# Side-chain swaps in a minibinder against a bacterial SET domain-containing protein

This site on a bacterial SET domain-containing protein mixes hydrophobic side chains, exposed backbone and charges of both signs. A binder has to cover the greasy parts while giving partners to the polar groups it takes away from water. Here, variants of a 65-residue minibinder are each compared with the working design, meaning the best one so far. All structures and outcomes are computed rather than measured, so real binding may differ.

Target sequence: MPDAIDAKESDYLYTKESQLPDAGKGLYTSIDIFKDEVISIFKGEVLTDKEAARRAKAHEDGYFINMLDGSILDSKNVFCFARYANDSQGLKKTSFSYNAEIHLDDEERVCLVALKKIKSGEEIFCSYGKKYWQKFKKNLTV

Starting binder: RFFSRKERKEIYKEALKAARRRAKELGLFPPVPIFKPGDPINVFYFKMFSKDGKPYYFYYLPESQ

1. Swapping binder tyrosine 57 to methionine has no predicted effect on binding. On the second strand, the tyrosine lies against target Tyr132 and Trp133. Methionine keeps Trp133 and meets target Lys130, while binder Tyr45 loses Trp133. The exchange appears roughly even, and the tyrosine stays.

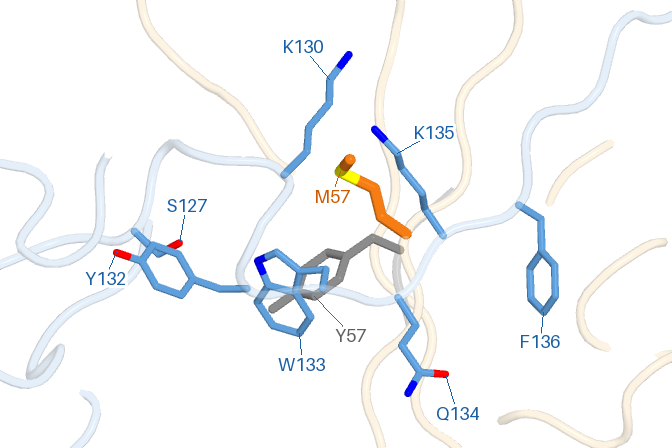
Tyrosine 57 to methionine, with the old side chain in gray, the new in orange and target residues including Lys130, Tyr132 and Trp133 in blue. Dashes in these pictures mark polar contacts in a single prediction; the discussion ignores those that don't recur across predictions.

2. Changing tyrosine 59 to glutamate makes the modelled hold far tighter, and the swap enters the working design. This second-strand position gives up target Trp133 for a glancing contact with target Lys131, and the pose shifts. Binder Ile34 gains target Glu101 and His103, and binder Phe35 gains target Asn66, while binder Pro37 loses some packing and Gly38 a backbone hydrogen bond. The benefit may owe more to this reseating than to the glutamate's own contact.

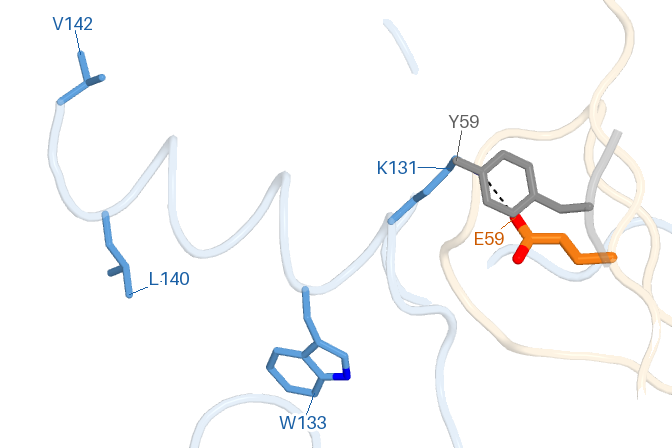
Tyrosine 59 to glutamate, with target Lys131, Trp133, Leu140 and Val142.

3. With asparagine 42 to glycine and serine 64 to glutamate, predicted affinity improves, and both loop swaps are kept. The asparagine only grazes target Asn66, whereas the glycine backbone hydrogen-bonds to it. Binder Ile41 loses its own bond to Asn66, and binder Asp39 loosens from target Gly129 and Tyr132. Position 64 has no steady contact in either form, but neither swap can be credited alone.

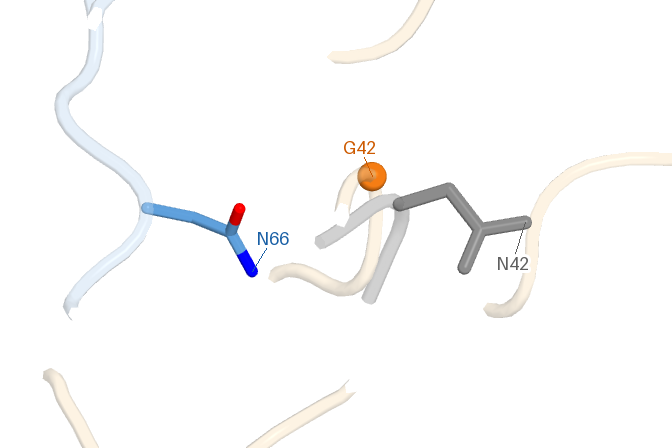
Asparagine 42 to glycine, with target Asn66.

4. Aspartate 39 to alanine seems to enhance computed affinity and is carried forward. The loop aspartate skims target Phe64, Asn66 and the stretch from Gly129 to Tyr132. Alanine also makes only light contact, but binder Gly38 gains a backbone hydrogen bond to target Lys135, and binder Glu59 settles against target Lys131. A small, neutral side chain probably lets its neighbours seat better.

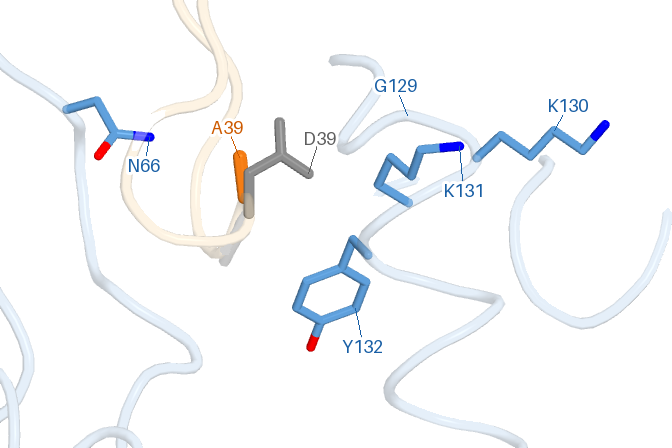
Aspartate 39 to alanine, with target Asn66 and Gly129 through Tyr132.

5. The prediction places phenylalanine 2 to histidine level with the working design, which is unchanged. Near the binder's N-terminus, phenylalanine covers Asp49, Ala52 and Ala53 of a target helix. Histidine reaches only Ala53, while binder Ile41 picks up Ala52, perhaps compensating.

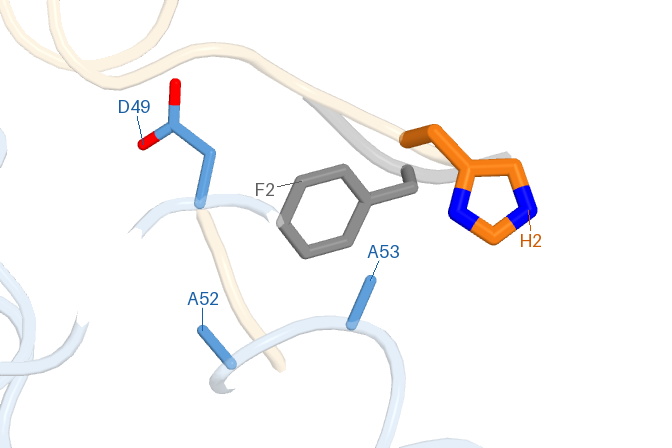
Phenylalanine 2 to histidine, with target Asp49, Ala52 and Ala53.

6. Introduced together, phenylalanine 2 to aspartate and arginine 5 to glutamine leave predicted binding about the same, and neither is kept. Aspartate covers less of the target helix but forms a salt bridge with target Lys57. In the binder's first helix, glutamine replaces the arginine's salt bridge to target Asp69 with a hydrogen bond to that residue's backbone, and still rests on target Gly70 and Ser71. Gains and losses may cancel.

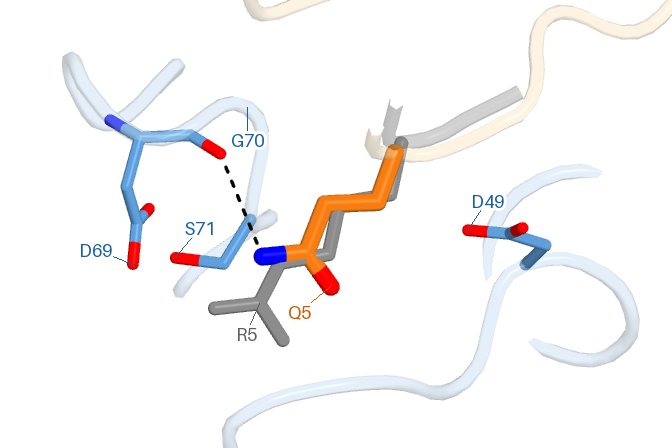
Arginine 5 to glutamine, with target Asp49, Asp69, Gly70 and Ser71.

7. Changing glycine 42 to leucine makes the modelled hold neither tighter nor looser, so glycine stays. Leucine leans on target Asn66 in place of the glycine's backbone hydrogen bond. Binder Pro40 also loses its bond to Asn66, and binder Ile41 leaves target Phe64. The loop appears to have room for bulk here, with new packing offsetting the losses.

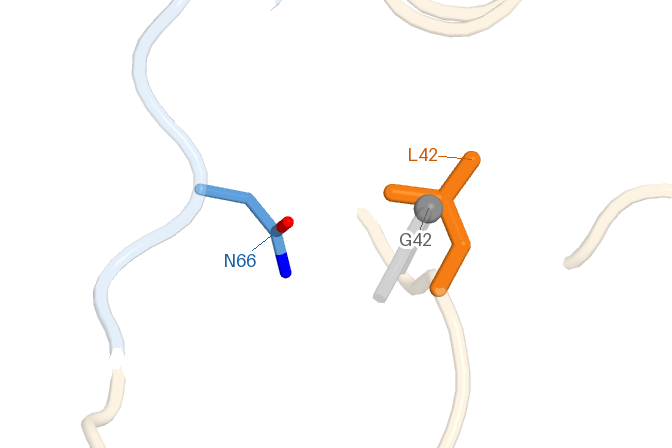
Glycine 42 to leucine, with target Asn66.

8. With alanine 39 to tyrosine, predicted affinity worsens, and alanine remains. Where alanine hardly meets the target, tyrosine contacts target Gly129, Lys131 and Tyr132 and hydrogen-bonds to the Lys130 backbone. Binder Lys36 loses Gly129. Both aspartate and tyrosine approach this stretch and both trail alanine, suggesting that the position is better left small, even with fewer contacts.

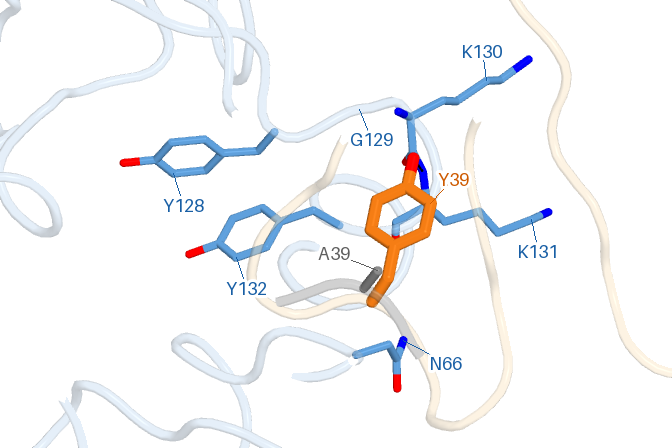
Alanine 39 to tyrosine, with target Asn66 and Tyr128 through Tyr132.

9. Phenylalanine 2 to tryptophan with isoleucine 41 to valine seems to leave computed affinity intact, and the pair is not adopted. Tryptophan trades target Asp49 for Ala56 along the same helix. In the binder's long loop, valine retains the isoleucine's contacts with target Phe64 and Ile72. Both swaps preserve hydrophobic character, which plausibly explains the tie.

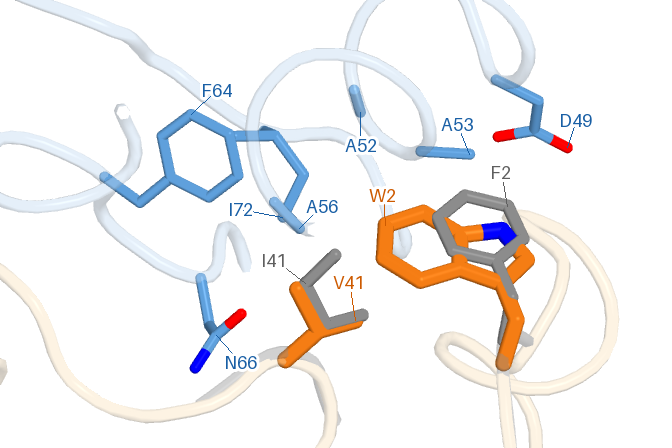
Phenylalanine 2 to tryptophan and isoleucine 41 to valine, with target Asp49, Ala52, Ala53, Ala56, Phe64 and Ile72.

10. The prediction puts arginine 5 to proline with phenylalanine 35 to serine far below the working design, and both are dropped. The variant cannot be placed reliably on the target, so its contacts are unknown. Beforehand, Arg5 pairs with target Asp69, and Phe35 extends from the long loop among target Ile65, Leu68, Ile102, His103, Leu104 and Val110. Serine probably leaves that hydrophobic patch uncovered, and proline may disturb the helix, but their effects cannot be separated.

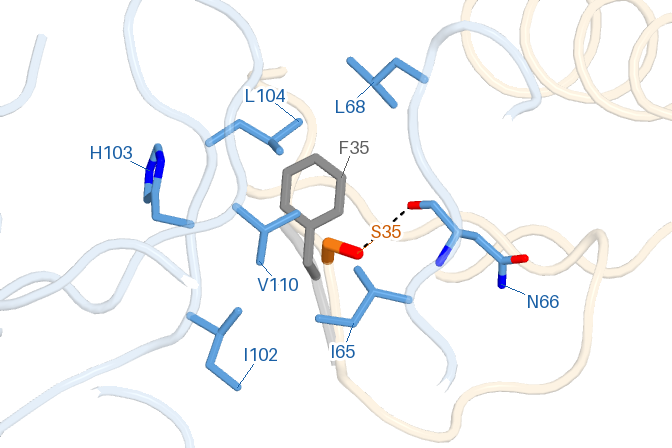
Phenylalanine 35 to serine, with target Ile65, Leu68, Ile102, Leu104 and Val110.

11. Introducing tyrosine 45 to glutamate impairs predicted binding, so tyrosine stays. On the first strand, the tyrosine brushes target Lys131, whereas glutamate finds no lasting partner. Binder Ile34, Lys36 and Gly38 gain contacts, so the interface does not readily explain the decline. The ring may instead support the binder's own fold.

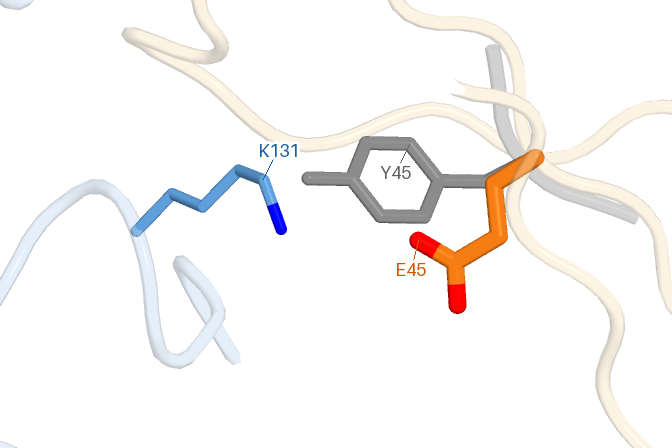
Tyrosine 45 to glutamate, with target Lys131.

12. Changing phenylalanine 44 to tyrosine leaves the modelled hold about as tight, and the swap is set aside. This first-strand ring keeps target Asn66 but loses target Leu68. Binder Ile41 also loses target Ile72, and binder Gly42 its hydrogen bond to Asn66. The contacts do not explain why these losses are tolerated.

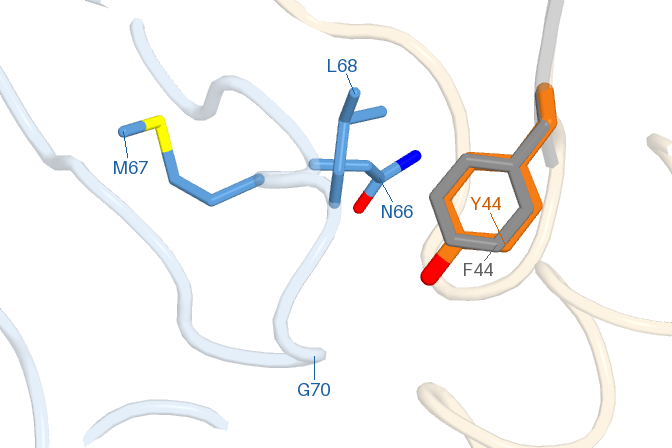
Phenylalanine 44 to tyrosine, with target Asn66, Met67, Leu68 and Gly70.

13. With leucine 61 to aspartate, predicted affinity improves, and the swap joins the working design. In the binder's C-terminal loop, leucine simply rests against target Lys131, while aspartate keeps that contact and adds a salt bridge. Binder Glu64 now pairs with the same lysine, binder Val43 lies against it, and binder Ile41 reaches target Ala52. Matching the lysine's positive charge probably draws this region together.

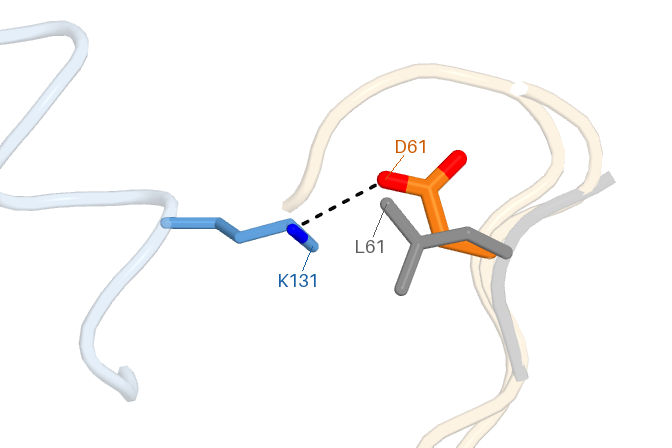
Leucine 61 to aspartate, with target Lys131.

14. Lysine 9 to arginine seems to leave computed affinity unchanged, so lysine stays. Both side chains reach from the first helix to target Asp69, and no other contact changes. The same charge against the same partner is consistent with a tie.

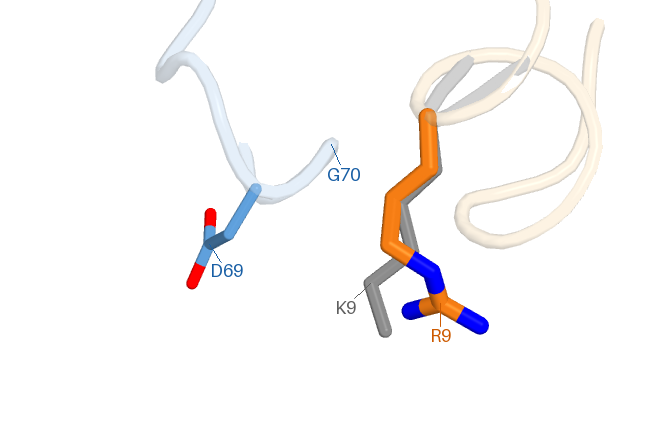
Lysine 9 to arginine, with target Asp69 and Gly70.

15. The prediction ranks tyrosine 12 to alanine level with the working design, and it is not carried forward. Even alanine touches target Leu68 from this first-helix position, while binder Pro33 gains target Leu104 and binder Ile34 gains target Glu101. The large ring appears dispensable.

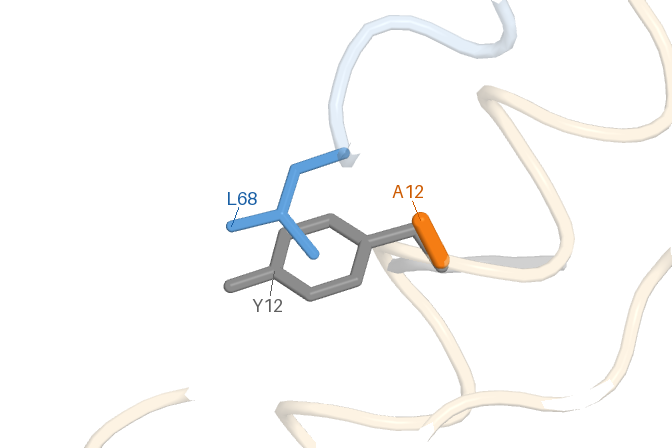
Tyrosine 12 to alanine, with target Leu68.

16. Introduced together, arginine 5 to serine and phenylalanine 35 to glutamine greatly impair predicted binding, and neither is kept. Serine hydrogen-bonds to target Asp49 but gives up target Asp69, Gly70 and Ser71. Glutamine preserves the backbone bond to target Ile102 but loses target Leu68 and His103, and binder Ile41 and Val43 also lose packing. A polar amide among hydrophobic residues is probably costly. Step 6 hints that Arg5 is replaceable, but no variant isolates position 35.

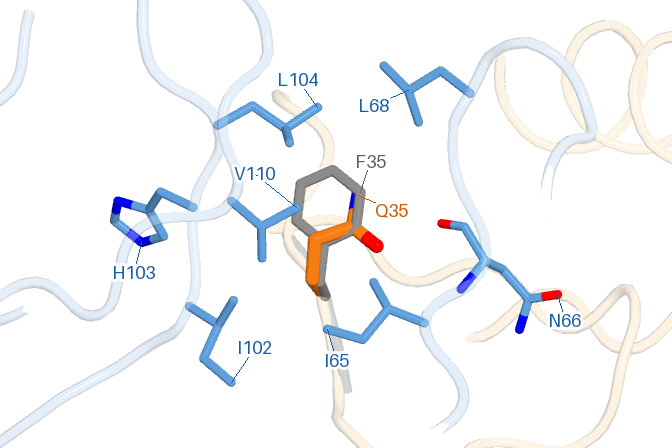
Phenylalanine 35 to glutamine, with target Ile65, Leu68, Ile102, His103, Leu104 and Val110.

The best design overall is the one from step 13, predicted to bind far better than the start. It carries aspartate 39 to alanine, asparagine 42 to glycine, tyrosine 59 to glutamate, leucine 61 to aspartate and serine 64 to glutamate.

Final binder: RFFSRKERKEIYKEALKAARRRAKELGLFPPVPIFKPGAPIGVFYFKMFSKDGKPYYFEYDPEEQ

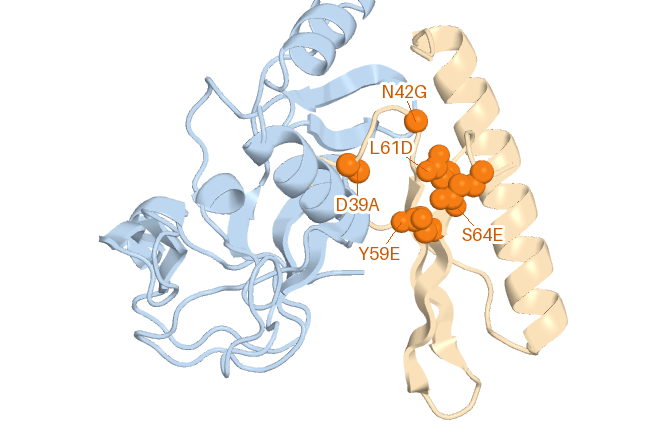
The whole final complex, with the target in pale blue, the binder in pale orange and side chains that differ from the start as orange spheres.

Against this target, the predictions favor a hydrophobic anchor supported by backbone hydrogen bonds and matched charges. Binder Phe35 covers the patch around target Ile65, Ile102 and Val110, and a branched hydrophobic residue at binder position 41 meets target Phe64 and Ile72. The backbones of binder residues 40, 42 and 43 bond to target Asn66. Acidic side chains at binder positions 59, 61 and 64 surround target Lys131, while binder Arg5 and Arg8 pair with target Asp69 and Asp49, respectively.

The predictions also favor a small residue at binder position 39, and they tolerate the swaps tried at 2, 9, 12, 44 and 57. They argue against aspartate or tyrosine at 39, glutamate in place of Tyr45, and above all a polar residue at 35 combined with the loss of Arg5.